The binder covers a mostly helical surface of a MarR family winged helix-turn-helix transcriptional regulator from Actinomycetota. This surface combines a small nonpolar patch, a short loop and a scattering of charged side chains. The binder, a 90-residue minibinder, meets it with a β-sheet and a helix.

Target sequence: MGEPAQDIDPQRAFAGAVHGVVLRLRRLGERRLALEPIPLSEVDVLMQVHEHPGCSVTQIAQTLTLAPSNVSTTVGQLVARGLLERRPDPADGRRHLLYSTPGAELDRARIDEAWARVITEFLEGLPADQRAAALAATEPLRRLAELRLDPPPQPCDG

Starting binder sequence: QRFIRGNVEITLEILEVKPGEYVLKVVVISRKEGREIRWNIVFLVSSLSEEEREELIREFIELYRELIEKGEIEDARSEFRALYWEFRSR

The predicted pose of the binder on its target:
């Protein structure tokens, strides 16, 4: 058995690169568009409603592995910002359904376009071999962005 | 505009959110074996002409039909996004 490589672990280097992009560029769209940033805890909830109109607090809490009371508070903050609205469920008056406002939908579309423009310009500036390598990573990165994580273990949960 | 093919419904709607600011909203609902899967994606179309918006809608409808035939429609936001960016690059 040979000694472990002493240079670079390519998987750890890739993980560091992905983490660096998240840390440095997570607010790229808001900065390019001079939009007021919202707290990251609220972003996750907003995105769930944007992608799944008509969802409930309970559904968001399950998907994001958050306490329903925390999600409910966050929804209230997003409603106060004009980014979400509540509507009574006509099929079940016991619950409310959540929707992004038209202004929030426009902002999301503009953010997506700003991301696309910046990243495309970056790719066009790369040497051809580096651009080809980056583009080949598109499908793995898409799968990574869809990764679902198990909730942390709960004390006293049977 | 609403289209239904089997257990899958797509809605495509142009909305003027502010004067001169238009979005194309795509909602897909798939009902299968007692489950409902629903997803939404929104595109900026302010810079597109009326004719270009109509053509984009036609291309989205064709993509929708193709994905249903392949059984790949349950979450196709990436495919719709890819078509949108290709369309914008013309």
């Amino acid at each position: 058995m040979g000694e472990p490589a002493q240079d670079i672990d390519p998987q750890r280097a890739f993980a560091g690169a992905v983490h660096g992009v998240v840390l440095r560029l997570r607010r790229l769209g808001e900065r390019r568009l001079a939009l007021e940033p919202i707290p990251l805890s609220e972003v996750d909830v907003l995105m769930q409603v944007h992608e799944h109109p008509g969802c409930s607090v309970t559904q968001i809490a399950q998907t994001l592995t958050l306490a329903p009371s925390n999600v409910s508070t966050t929804v209230g903050q997003l409603v106060a910002r004009g980014l979400l609205e509540r509507r009574p469920d006509p099929a079940d008056g016991r619950r409310h359904l959540l929707y992004s406002t038209p202004g929030a939908e426009l902002d999301r579309a503009r953010i997506d376009e700003a991301w696309a423009r910046v990243i495309t310009e970056f790719l066009e500036g790369l040497p051809a071999d580096q651009r080809a390598a980056a583009l080949a990573a598109t499908e793995p990165l898409r799968r990574l962005a869809e990764l679902r994580l198990d909730p942390p273990p709960q004390p006293c949960d049977g | 505009q609403r289209f239904i093919r089997g257990n899958v419904e797509i809605t495509l709607e142009i909305l003027e959110v502010k004067p001169g600011e238009y979005v194309l909203k795509v909602v897909v609902i798939s009902r299968k074996e007692g489950r409902e899967i629903r997803w939404n994606i929104v595109f900026l179309v302010s810079s597109l002409s009326e004719e270009e918006r109509e053509e984009l809608i036609r291309e989205f409808i064709e993509l929708y039909r193709e994905l249903i035939e392949k059984g790949e429609i349950e979450d196709a936001r990436s495919e719709f996004r890819a078509l949108y960016w290709e369309f914008r690059s013309r």

At the outset, the binder's sheet lies over target Pro102, Glu105, Leu106 and Ala109, with its fourth strand running alongside target His50 to Pro53. The binder's second helix reaches target Glu51, Glu113, Ala116 and Arg142. All structures and outcomes here come from structure prediction, and no binding was measured. Each mutant is made from the running best and compared with it.

## Mutant 1: Asn40His

Binder Asn40, in the fourth strand, hydrogen-bonds to the backbone of target His50, pairs backbone to backbone with Glu51 and rests against Pro53. Histidine here is expected to reduce affinity. The complex is no longer modelled with confidence, so new contacts cannot be assigned. The ring may be too bulky where the two backbones meet.

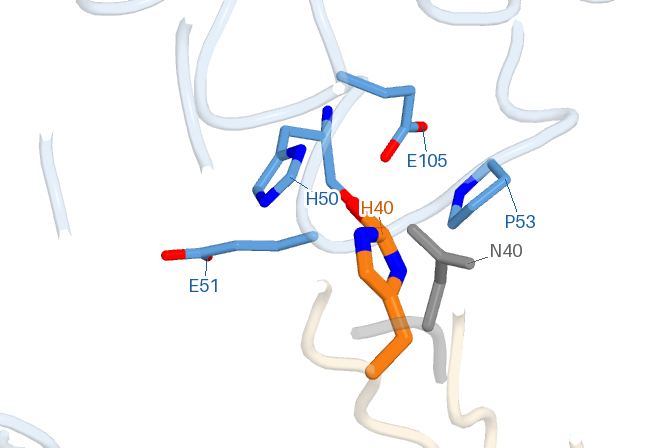
Asn40His beside target His50, Glu51, Pro53 and Glu105, with the old side chain gray, the new one orange and target residues blue. In every panel, a dashed line is a polar contact in that particular model; the description keeps to bonds found in a majority of the models.

## Mutant 2: Glu21Thr + Leu44Gln + Trp85Tyr + Arg88Gln

In the binder's sheet, Glu21 touches target Leu106, and Leu44 lies against Ala109, Arg110 and Glu113. In its helix, Trp85 covers target Glu113 and Ala116, while Arg88 forms a salt bridge with Glu113 near the like-charged Arg117. Together the changes are expected to reduce affinity sharply. No reliable binding mode emerges. Giving up nonpolar surface and a positive charge around Glu113 is a plausible cause, though no single change can be blamed.

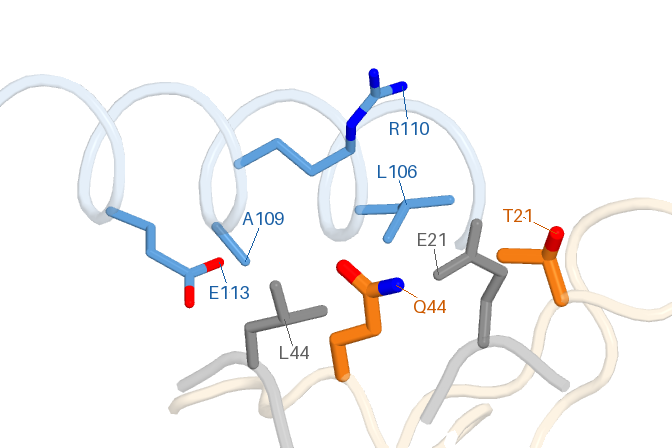
Leu44Gln and Glu21Thr with target Leu106, Ala109, Arg110 and Glu113.

## Mutant 3: Lys18Arg + Glu21Asp + Arg38Met + Tyr84Asp

Binder Lys18 and Glu21 both lean on target Leu106. Binder Arg38 makes a backbone hydrogen bond to His52 and touches Pro53, and Tyr84 only grazes Glu113. This combination is expected to reduce affinity, and the binder's placement becomes uncertain. Aspartate at 84 could repel Glu113, and the shorter side chain at 21 could uncover Leu106, but these effects cannot be separated.

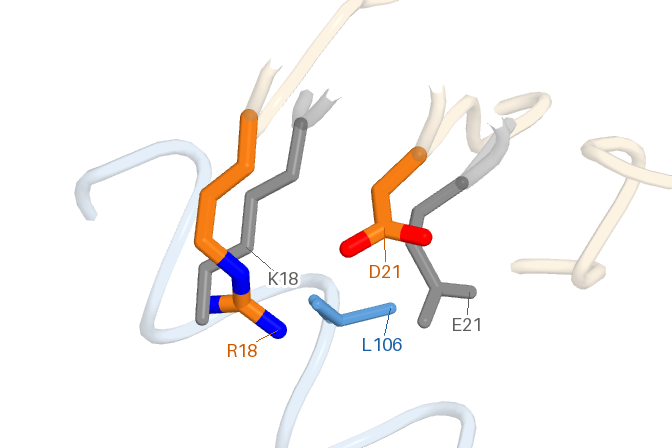
Lys18Arg and Glu21Asp with target Leu106.

## Mutant 4: Ser78Trp

Ser78, on the binder's second helix, touches target Arg142. Replacing it with tryptophan is expected to enhance affinity, and this mutant becomes the running best. Trp78 lies against both Arg142 and Glu146 and hydrogen-bonds to the latter. The indole probably suits this spot because it offers a broad face to long charged side chains and an NH to a carboxylate.

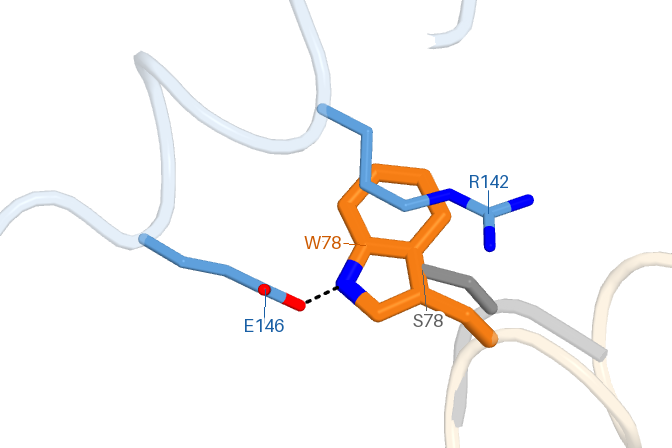
Ser78Trp with target Arg142 and Glu146.

## Mutant 5: Val28Ile + Asn40Ala + Phe80Met + Arg81Lys

Of these binder residues, only Asn40 has steady target contacts, at His50, Glu51 and Pro53. The set is expected to enhance affinity and is carried forward whole. Ala40 gives up the hydrogen bond to His50 but keeps the backbone pairing with Glu51 and the contact with Pro53. The other new residues make no lasting contact, while binder Trp78 now also reaches target Ala145. A small residue at 40 would fit the histidine result, but the gain could equally come from adjustments within the binder.

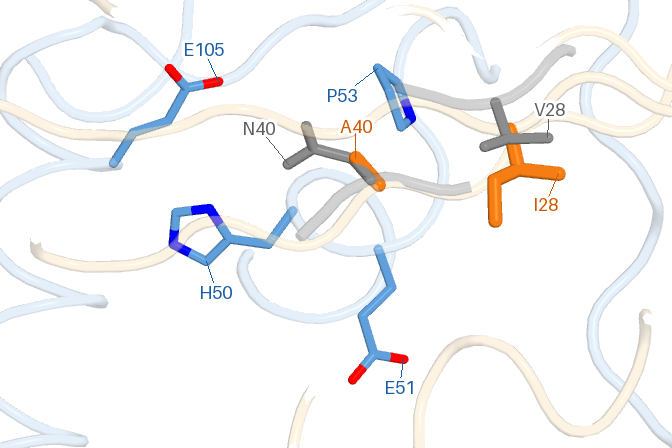
Asn40Ala and Val28Ile with target His50, Glu51, Pro53 and Glu105.

## Mutant 6: Lys25Arg + Glu36Gln + Arg38Phe + Asp75Glu

Binder Lys25 lies against target Glu105 and forms a salt bridge with it. In the running best, Asp75 pairs with target Arg142, Arg38 keeps its backbone bond to His52, and Glu36 has no steady partner. The mutant is expected to reduce affinity greatly.

Arg25 retains the salt bridge without the close packing, and Glu75 leaves Arg142 to sit near the like-charged Glu146. Phe38 adds contact with His52 and Pro53, but binder Leu44 loses Ala109 and Arg110, and Lys18 approaches Arg110. The spread of these effects suggests that the whole sheet sits less well.

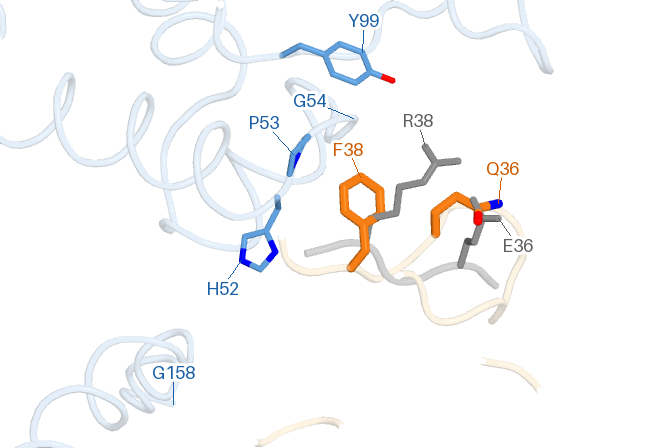
Arg38Phe and Glu36Gln with target His52, Pro53, Gly54, Tyr99 and Gly158.

## Mutant 7: Tyr84Phe

Binder Tyr84 now hydrogen-bonds to target Glu113. Removing its hydroxyl is expected to leave affinity about the same, and the tyrosine stays. Phe84 has no steady target contact, so the bond appears to be worth little, perhaps because water can replace it.

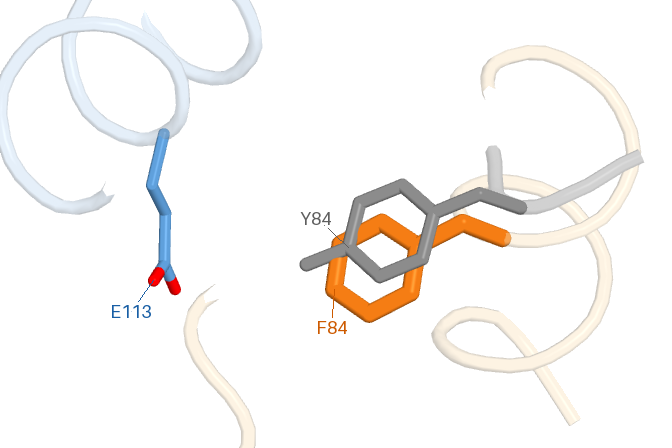
Tyr84Phe with target Glu113.

## Mutant 8: Thr11Arg

Thr11, in the binder's second strand, makes no lasting contact with the target. With arginine, expected affinity is essentially unchanged, and the change is not kept. Arg11 also stays clear of the target. Elsewhere, binder Leu15 meets Pro102 and Arg77 hydrogen-bonds to the backbone of Glu51, without evident benefit.

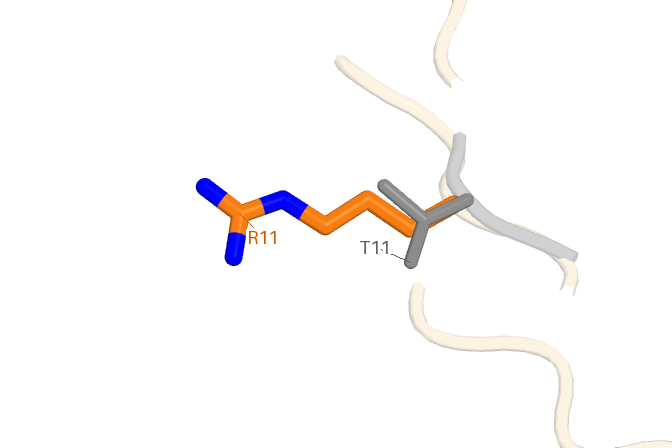
Thr11Arg, with no target residue close enough to be drawn.

## Mutant 9: Lys25Tyr

Binder Lys25, in the third strand, provides both packing and a counter-charge for target Glu105. Tyrosine in its place is expected to reduce affinity by a wide margin. The ring still touches Glu105, and binder Val42 gains contact with Arg108 and Ala109, but the salt bridge is gone. Covering a carboxylate without balancing its charge is the likely cost.

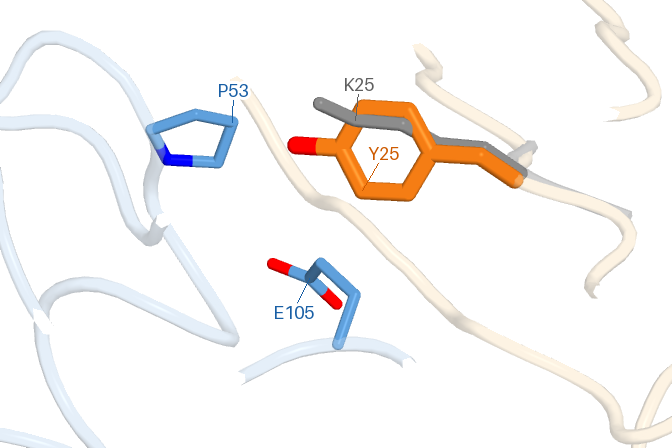
Lys25Tyr with target Pro53 and Glu105.

## Mutant 10: Leu44Phe

Leu44, in the binder's fourth strand, sits against target Ala109, Arg110 and Glu113. The larger phenylalanine is expected to reduce affinity. It keeps these neighbours and adds Leu106, so the contacts alone do not explain the loss. A rigid ring may fit this helical surface less comfortably than leucine.

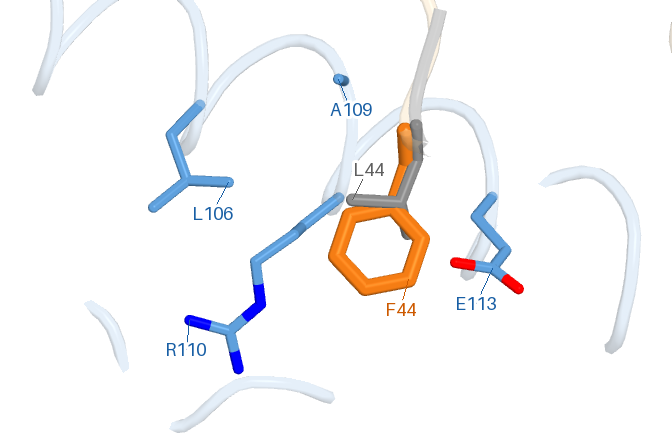
Leu44Phe with target Leu106, Ala109, Arg110 and Glu113.

## Mutant 11: Glu21Ala + Arg35Leu + Asp75Glu + Arg88Gly

Binder Glu21 touches target Leu106, Asp75 pairs with Arg142, and Arg88 pairs with Glu113, while Arg35 has no steady partner. These changes are expected to reduce affinity. Ala21 still reaches Leu106 and Glu75 keeps its salt bridge, but Gly88 offers Glu113 nothing. That lost pairing, along with glycine's tendency to weaken helices, is the leading suspect, although it is not tested alone.

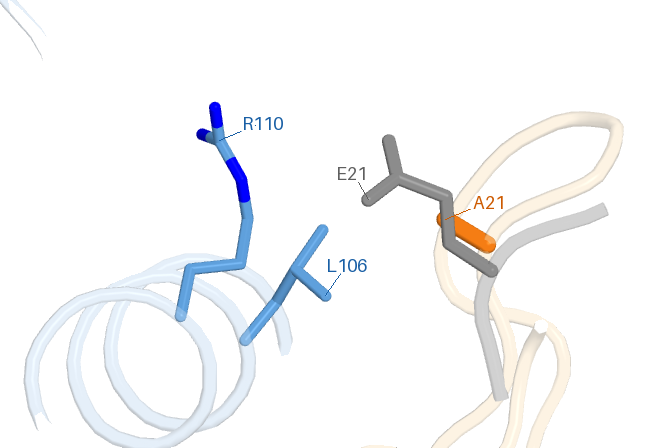
Glu21Ala with target Leu106 and Arg110.

## Mutant 12: Lys25His + Val42Ile + Leu44Val + Tyr84Asn

Binder Lys25 and Val42 both meet target Glu105, Leu44 spans Ala109, Arg110 and Glu113, and Tyr84 hydrogen-bonds to Glu113. Changing them together is expected to reduce affinity severely. The prediction settles on no trustworthy arrangement. A mostly neutral histidine at 25 would forfeit the salt bridge, and valine at 44 has less reach, so several losses may add up.

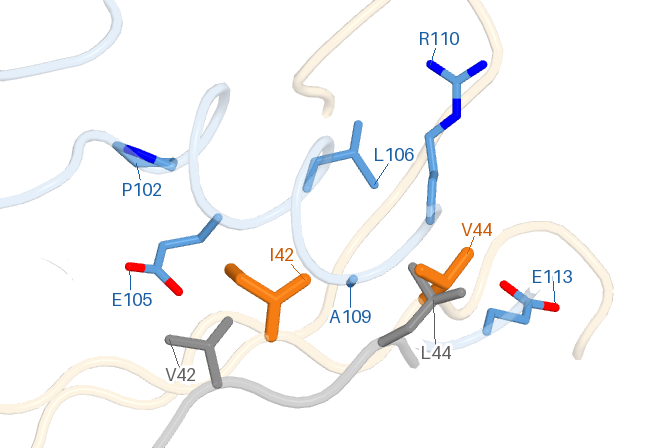
Val42Ile and Leu44Val with target Pro102, Glu105, Leu106, Ala109, Arg110 and Glu113.

## Mutant 13: Arg77Glu

Binder Arg77 forms a salt bridge with target Glu51 in the starting design but only brushes it in the running best. Reversing the charge is expected to reduce affinity. Glu77 makes no steady contact, which suggests a longer-range effect: repulsion from Glu51 in place of attraction.

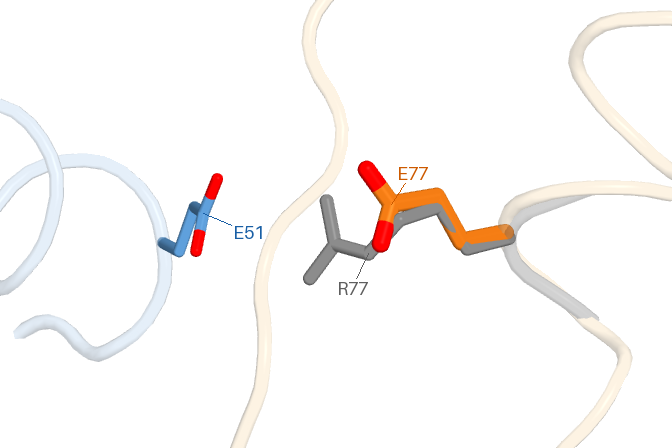
Arg77Glu with target Glu51.

## Mutant 14: Ala82Asp

Ala82, a helical turn beyond Trp78 on the binder, has no steady target contact. Aspartate here is expected to enhance affinity, giving a new running best. Asp82 forms a salt bridge with target Arg142. Binder Trp78 loses its packing against Ala145 and Glu146 while keeping its hydrogen bond, and Asp75 ends up near Glu146. The new ion pair apparently outweighs these costs.

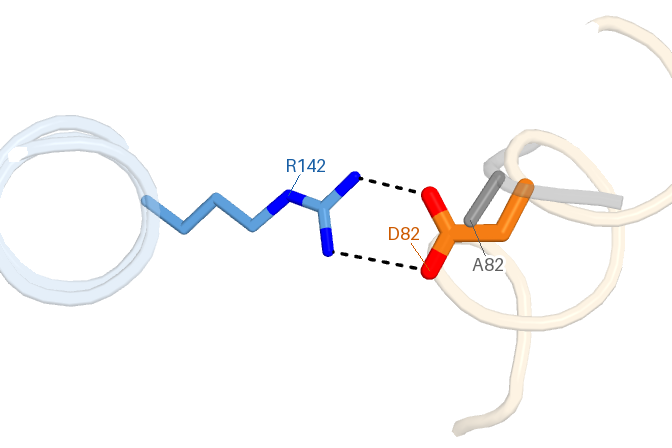
Ala82Asp with target Arg142.

## Mutant 15: Ser47Arg

Ser47 lies in a binder loop, without a steady target partner. The arginine mutant is expected to reduce affinity and is set aside. Arg47 comes close to target Arg117, and their repulsion probably exceeds any relief from binder Asp75 no longer lying near Glu146.

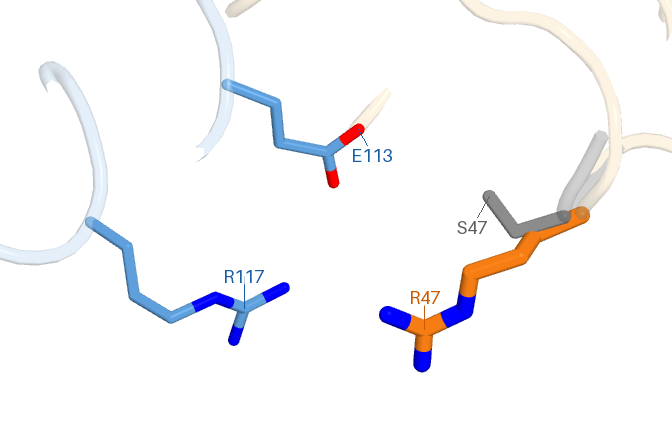
Ser47Arg with target Glu113 and Arg117.

## The resulting design

Mutant 14 is the best overall, carrying Val28Ile + Asn40Ala + Ser78Trp + Phe80Met + Arg81Lys + Ala82Asp. It is expected to enhance affinity greatly over the starting design, and its interface is modelled with confidence.

Final binder sequence: QRFIRGNVEITLEILEVKPGEYVLKVVIISRKEGREIRWAIVFLVSSLSEEEREELIREFIELYRELIEKGEIEDARWEMKDLYWEFRSR

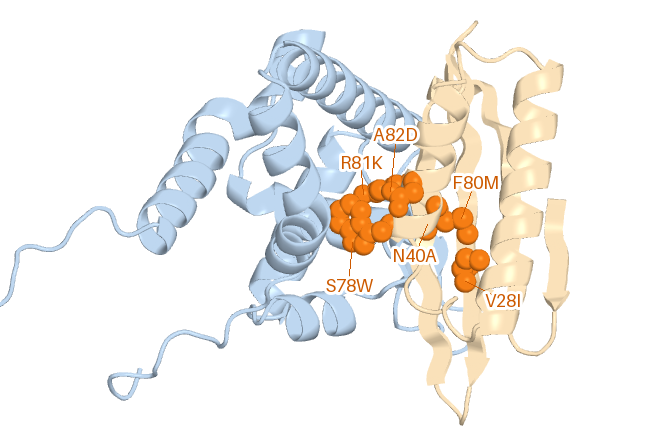
The final complex, with the target pale blue, the binder pale orange and side chains that differ from the start as orange spheres.

## What this target wants

On the binder's sheet, the predictions favor lysine at 25 against target Glu105 and leucine at 44 against Ala109, Arg110 and Glu113. A compact residue at 40 appears to suit the backbone pairing with Glu51. Binder Val17, Lys18, Glu21 and Val23 cover target Leu106, though none is tested alone.

On the helix, they favor tryptophan at 78 and aspartate at 82 around target Arg142. Binder Trp85 and Arg88 seem worth keeping beside Glu113, on the evidence of combined changes only, while the hydroxyl of Tyr84 is dispensable.

The predictions argue against histidine at 40, tyrosine at 25 and phenylalanine at 44, and against placing like charges together, as with glutamate at 77 near target Glu51 or arginine at 47 near Arg117.